# Design review: a minibinder for an MmcQ/YjbR family protein

The starting design is a 71-residue, three-helix minibinder that lays its first helix across a MmcQ/YjbR family DNA-binding protein from Micromonosporaceae.

Starting design: SKEDERFLFYMILTEFEDLVDEKKEGATAENPTGVTKAEVRDFLREAAKMLKSPKLQRMMREFVVDFLASQ

Target: MVSPETVSSIALSLPGAHQSAHFDVTDFRVSNKIFCTLPKPGVMGMRIDVAEQAALISEDPATFSAPDNRYGQSGWTFVELATVDPAQLRELITDAWRRLASKKLQAELDEAAAS

Structure prediction before any mutation:
Amino acid sequence: MVSPETVSSIALSLPGAHQSAHFDVTDFRVSNKIFCTLPKPGVMGMRIDVAEQAALISEDPATFSAPDNRYGQSGWTFVELATVDPAQLRELITDAWRRLASKKLQAELDEAAAS
Amino acid sequence: SKEDERFLFYMILTEFEDLVDEKKEGATAENPTGVTKAEVRDFLREAAKMLKSPKLQRMMREFVVDFLASQ
Repeated sequence: MVSPETVSSIALSLPGAHQSAHFDVTDFRVSNKIFCTLPKPGVMGMRIDVAEQAALISEDPATFSAPDNRYGQSGWTFVELATVDPAQLRELITDAWRRLASKKLQAELDEAAAS
Repeated sequence: SKEDERFLFYMILTEFEDLVDEKKEGATAENPTGVTKAEVRDFLREAAKMLKSPKLQRMMREFVVDFLASQ
């Protein structure tokens, strides 16, 4: 349901976000740290709080999965773009950005939303 | 598969970013990243065990060098 272009639009709308690439794979960064990536067609990768990750996978396993290794245990999550709810995706991308963004950047987003 | 290794590469990459963040509390003017040469060497050795492709191993080394220089 969500296109890669929609992912890019959401990610790049966030203060201080920029696009980068490795292996022709797009990633999005704030403060030079990756908050989400598009490693293969139809799938987005991001780190999510482990309690939230577990709930997402439990409630919607067709959409959310994790690798069976220490990275999955630390919050790395795969999101199937064909089945994810767009509003939920926007919130997840914004939350991932928030974990990495400075308080100044977070305030910029919060002030823009209050306008 | 190649796609699986790309996922693994990004996961390892963010693990290094986390290490540098953790070590920045010990950063000094002489070592602004806070990571030691031994820590970098150990990280790259473990990454090479996981990344089967010599190209990916080389790209990880290049990422680490570039990332530390950007700090």

Binder F7, Y10, M11 and T14 face the target's strands and neighboring loops, while E15, E17, D18 and D21 pair with basic target residues. Helix 2 reaches target R70, and helix 3 meets target F23 in a loop.

All structures and binding changes here are computed, and none is confirmed by measurement. Each mutant is built on the best design so far, called the template, and every swap is in the binder.

## Mutant 1

Y10→E replaces a ring hydrogen-bonded to target D27 and the backbone of H22 and V25, and T14→M removes a hydroxyl bonded to target W76. Following these swaps, predicted binding is worse than the template's. No reliable pose emerges. An acid near target D27 may be repelled, though either swap could be responsible.

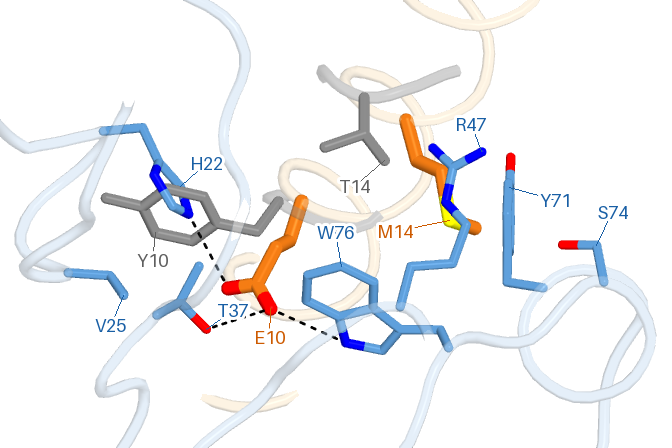
Y10→E and T14→M near target H22, V25 and W76, with old side chains gray, new ones orange and target residues blue. In every panel, a dashed line is a polar contact in that particular model; the description keeps to bonds found in a majority of the models.

## Mutant 2

Y10→L removes the same ring, D18→E lengthens the partner of target R47, and M50→F changes the contact with target R70. The predicted effect on binding is negligible. L10 rests on target V25 and T37, while E18 and F50 keep their positions' partners. The tyrosine's hydrogen bonds appear dispensable here.

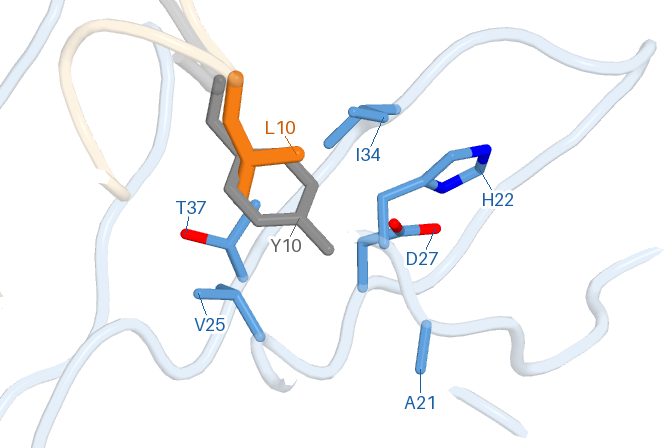
Y10→L beside target V25, D27 and T37.

## Mutant 3

F9→L trims a contact with target F23, and E15→G deletes a side chain bonded to target R70 and Y71. The computed binding verdict is neutral. L9 still meets target F23, but G15 has no lasting contact. The lost polar bonds may be worth little against competing water.

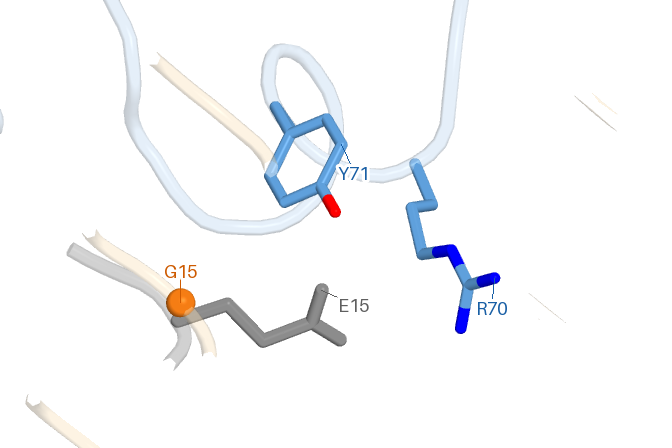
E15→G beside target R70 and Y71.

## Mutant 4

E3→P and M50→A replace residues lying against target K40 and R70, respectively, and Q71→M alters the binder's terminus, which grazes target N32. This mutant is predicted to be about as good a binder as the template. None of the new residues holds a target contact, suggesting that these positions are peripheral.

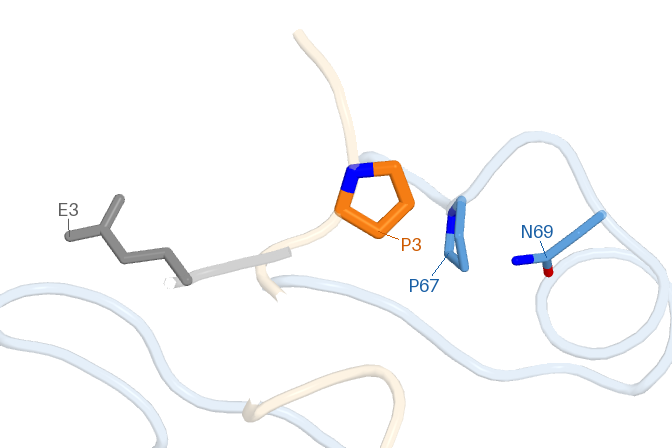
E3→P with target P67 and N69, the old binder overlaid on the new pose.

## Mutant 5

E3→A shortens the neighbor of target K40, while F9→W and M59→L change two residues touching target F23. The mutant is expected to bind about as strongly as the template. Those contacts persist, W9 adds target H22, and binder R6 pairs with target D24. Extra contact along this loop apparently need not help.

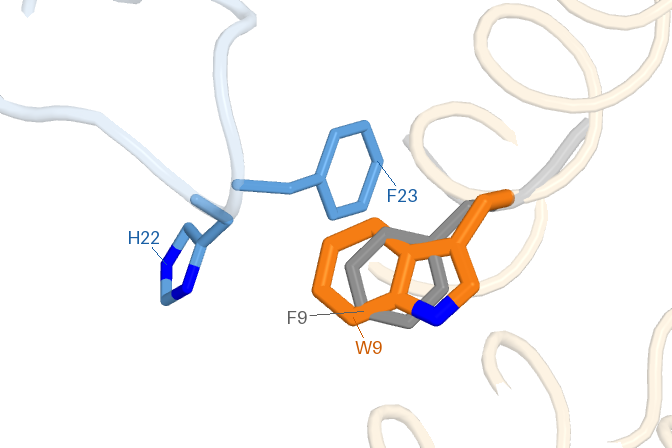
F9→W beside target H22 and F23.

## Mutant 6

I12→Y enlarges a residue on target Y71, T14→D puts an acid where threonine meets target I34 and W76, and F67→H alters a faint contact with target N32. Following these swaps, modelled binding falls below the template's. The pose is uncertain. Burying aspartate against nonpolar side chains is one plausible cost.

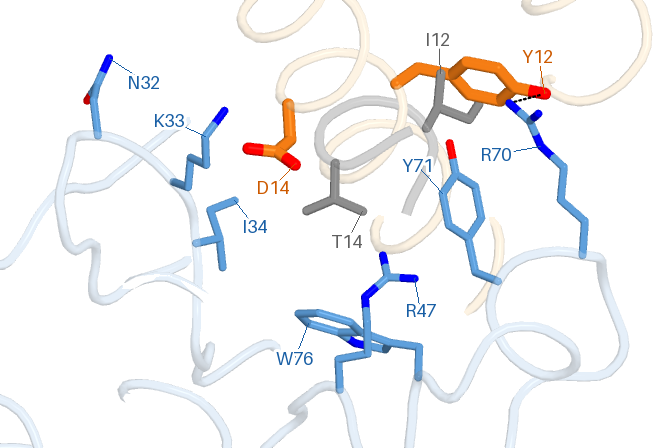
T14→D and I12→Y near target I34, Y71 and W76.

## Mutant 7

Y10→I removes the ring at target D27, M11→F changes the residue nestled among target P67, Y71, W76 and F78, and E17→Q neutralizes the partner of target R29. No appreciable effect on binding is predicted. I10 touches target H22 and W76, F11 keeps the same neighbors, and Q17 bonds to the backbone of target I34. Gains and losses may cancel.

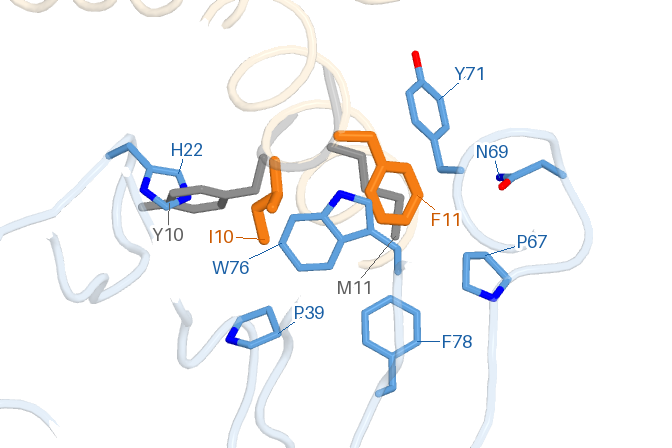
Y10→I and M11→F among target H22, Y71, W76 and F78.

## Mutant 8

L8→F, Y10→Q and M59→G replace residues touching target Y71, D27 and F23, respectively. The predicted verdict on binding is neutral. Q10 retains a hydrogen bond to the backbone of target V25, while F8 and G59 make only glancing contact. Binder K55 now meets target F23, perhaps compensating for the methionine.

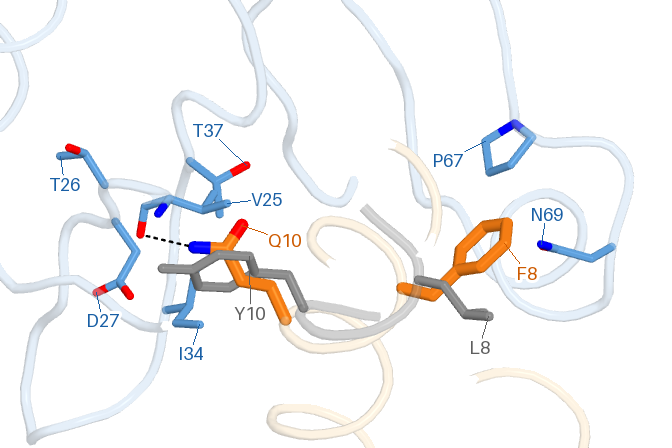
Y10→Q and L8→F near target V25, T37 and N69.

## Mutant 9

F7→D replaces a ring lying against target P39, K40 and F78. Y10→F drops the hydroxyl near target D27, and E15→Q neutralizes the partner of target R70. This mutant is predicted to be a far worse binder than the template, and no dependable pose results. Since positions 10 and 15 have tolerated larger changes, charge at the largely nonpolar site of residue 7 is the leading suspect.

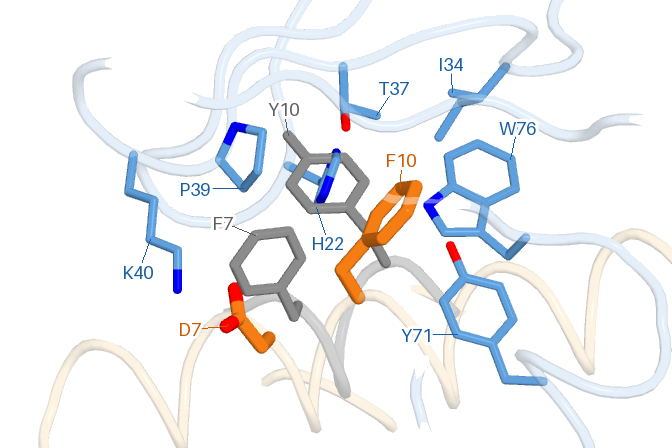
Y10→F and F7→D near target H22, P39 and K40.

## Mutant 10

Y10→H shrinks the ring at target D27, I12→V trims a contact with target Y71, and M59→Q makes a neighbor of target F23 polar. Computed binding is about as strong as the template's. All three partners are retained, including a hydrogen bond from H10 to target D27, which may explain the tolerance.

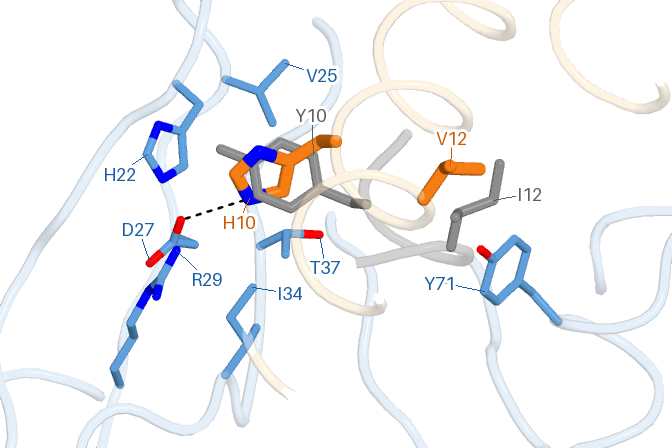
Y10→H and I12→V near target H22, D27 and Y71.

## Mutant 11

The template is still the starting design. L56→F and M59→W put aromatic rings at two helix 3 positions touching target F23. Following these swaps, the target is predicted to be bound better, and this mutant becomes the template.

W59 spans target F23 and D24, whereas F56 has no persistent target contact. Binder R6 gains target P39, and Y10 trades target H22 for T37. Broader coverage of the loop or altered packing within the binder could account for the gain.

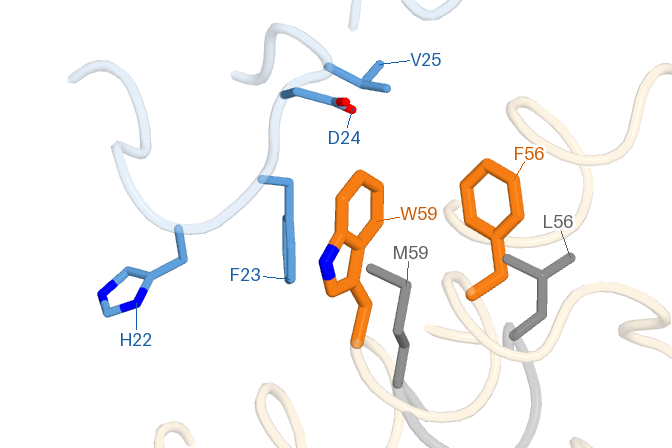
M59→W and L56→F beside target F23 and D24.

## Mutant 12

R6→N shortens a residue on target V25 and P39, Y10→W enlarges the ring at target D27, and D18→N neutralizes the partner of target R47. The predicted effect is strongly unfavorable. W10 keeps most of the tyrosine's contacts, but the pose shifts, N6 and N18 scarcely reach the target, and binder M11 leaves target F78. The lost salt bridge and a bulkier ring may together unseat the helix.

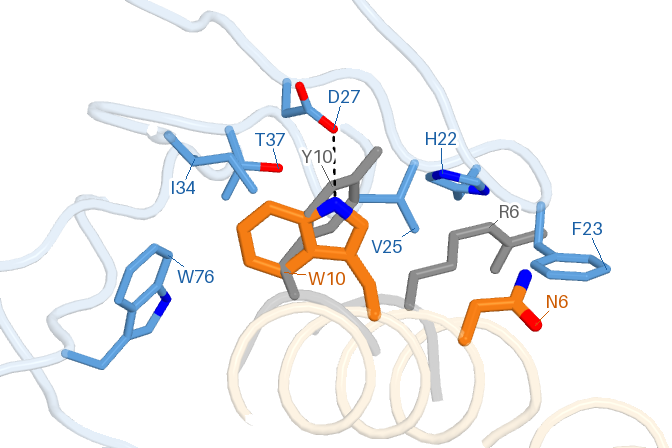
Y10→W and R6→N near target F23, V25 and D27.

## Mutant 13

Y10→H changes the ring bonded to target V25 and D27, and W59→Q removes the indole on target F23 and D24. The computed binding verdict is unfavorable. H10 keeps the bond to target D27 but not to V25, and Q59 touches only target F23. Both residues were tolerated in mutant 10, so the cost may lie in giving up what tryptophan adds to this template.

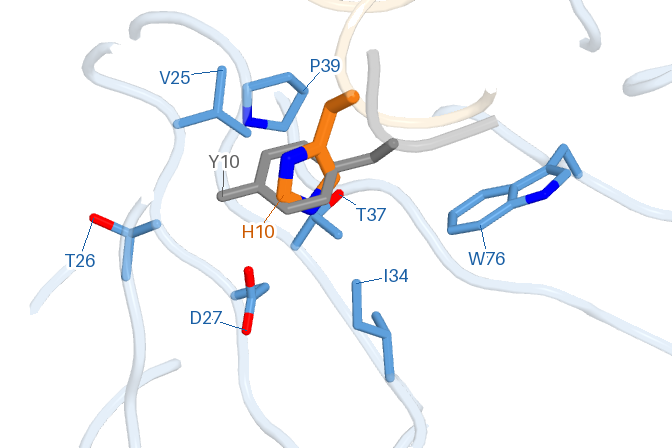
Y10→H among target V25, D27, I34 and T37.

## Mutant 14

T14→E places an acid where threonine bonds to target W76, and W59→P replaces the ring over target F23 and D24. This mutant is modelled as a worse binder than the template. E14 keeps that bond and pairs with target R47, while P59 still touches target F23. Partial burial of the charge, or proline straining helix 3, may outweigh the new salt bridge.

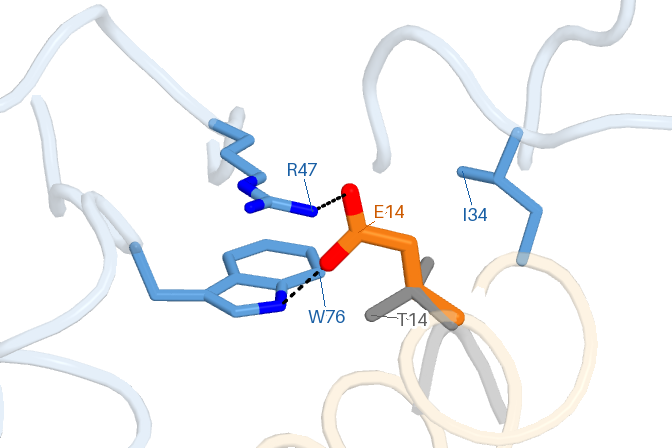
T14→E beside target I34, R47 and W76.

## Mutant 15

F9→L and W59→M replace two rings on target F23, and Y10→H again changes the partner of target D27. The mutant is expected to bind more strongly than the template and takes its place.

The pose shifts. H10 hydrogen-bonds to target H22 and T37, while L9, L13 and M59 gather around target F23. Only positions 9 and 59 differ from mutant 13, so flexible nonpolar side chains there may let the histidine settle more favorably.

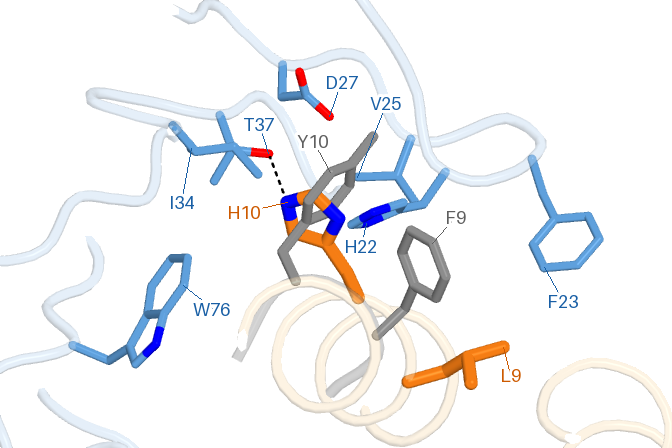
Y10→H and F9→L near target H22, F23 and T37.

## Mutant 16

F7→I replaces the ring now on target P39, W76 and F78, and L13→A trims a residue on target H22 and F23. K37→R changes a helix 2 position without a stable target contact. Following these swaps, predicted binding improves, and all three carry forward.

I7 lies against target P39, K40 and F78, and A13 still reaches target F23. H10 gains a hydrogen bond to target D27 and loses those to H22. Smaller nonpolar side chains may seat the helix better, though no swap is tested alone.

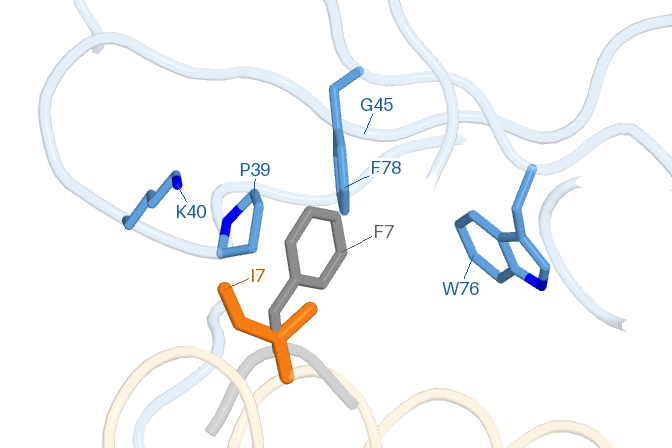
F7→I among target P39, K40 and F78.

## Mutant 17

I7→K adds charge against target P39, K40 and F78, H10→F removes the hydrogen-bond partner of target D27, and I12→A shortens a contact with target Y71. The computed effect on binding is strongly unfavorable. K7 sits close to the likewise positive target K40, F10 makes only packing contacts, and A12 hardly reaches target Y71. Charge at position 7 is again suspect, although all three swaps may contribute.

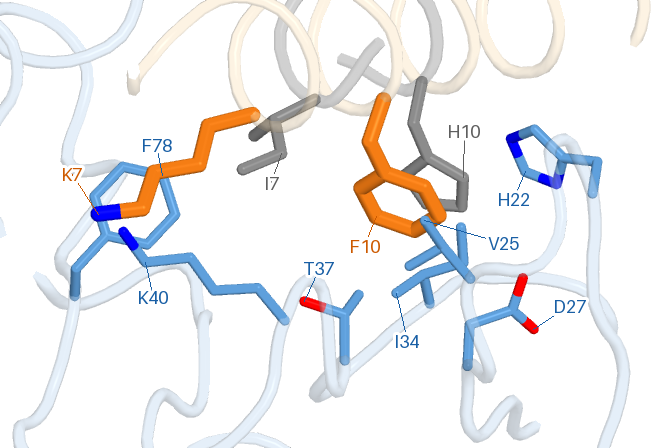
H10→F and I7→K near target D27, K40 and F78.

## Mutant 18

R6→K replaces a residue bonded to the backbone of target F23, while E15→D and M50→F alter two neighbors of target R70 and Y71. The predicted binding verdict is unfavorable, so the template stays. K6 pairs with target D24 instead, D15 keeps the same partners, and F50 loses target Y71. Binder E3 also leaves target K40. These modest changes do not single out a cause.

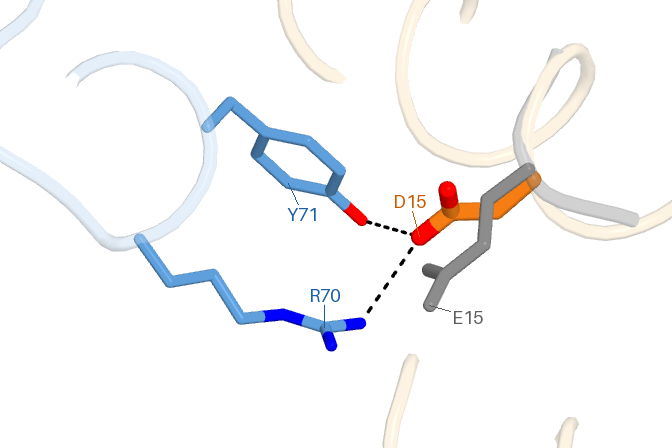
E15→D beside target R70 and Y71.

## What this target wants from a binder

Mutant 16 is the best design, with a confidently modelled interface and far better predicted binding than the start. It carries F7→I, F9→L, Y10→H, L13→A, K37→R and L56→F, with position 59 back at methionine.

Final design: SKEDERILLHMIATEFEDLVDEKKEGATAENPTGVTRAEVRDFLREAAKMLKSPKFQRMMREFVVDFLASQ

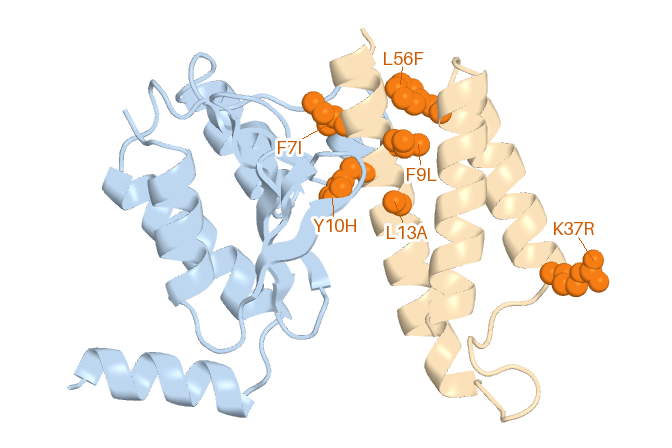
The final complex, with the target pale blue, the binder pale orange and side chains that differ from the start as orange spheres.

The predictions favor a first helix with an uncharged central face: isoleucine at 7 against target P39 and F78, methionine or phenylalanine at 11 against target Y71 and W76, and threonine at 14. Position 10 accepts several neutral side chains, and histidine's value there appears to depend on its neighbors. Around target F23, the favored combination is nonpolar L9, A13 and M59.

Binder acids at 15, 17 and 18 complement target R70, R29 and R47. The first two can each be lost without a clear predicted penalty, whereas the acid at 18 is safer kept.

Above all, the predictions argue against either charge at position 7. Acids at 10 or 14, tryptophan at 10, proline at 59 and replacements for R6 also appear only in poorer mutants, though always alongside other swaps.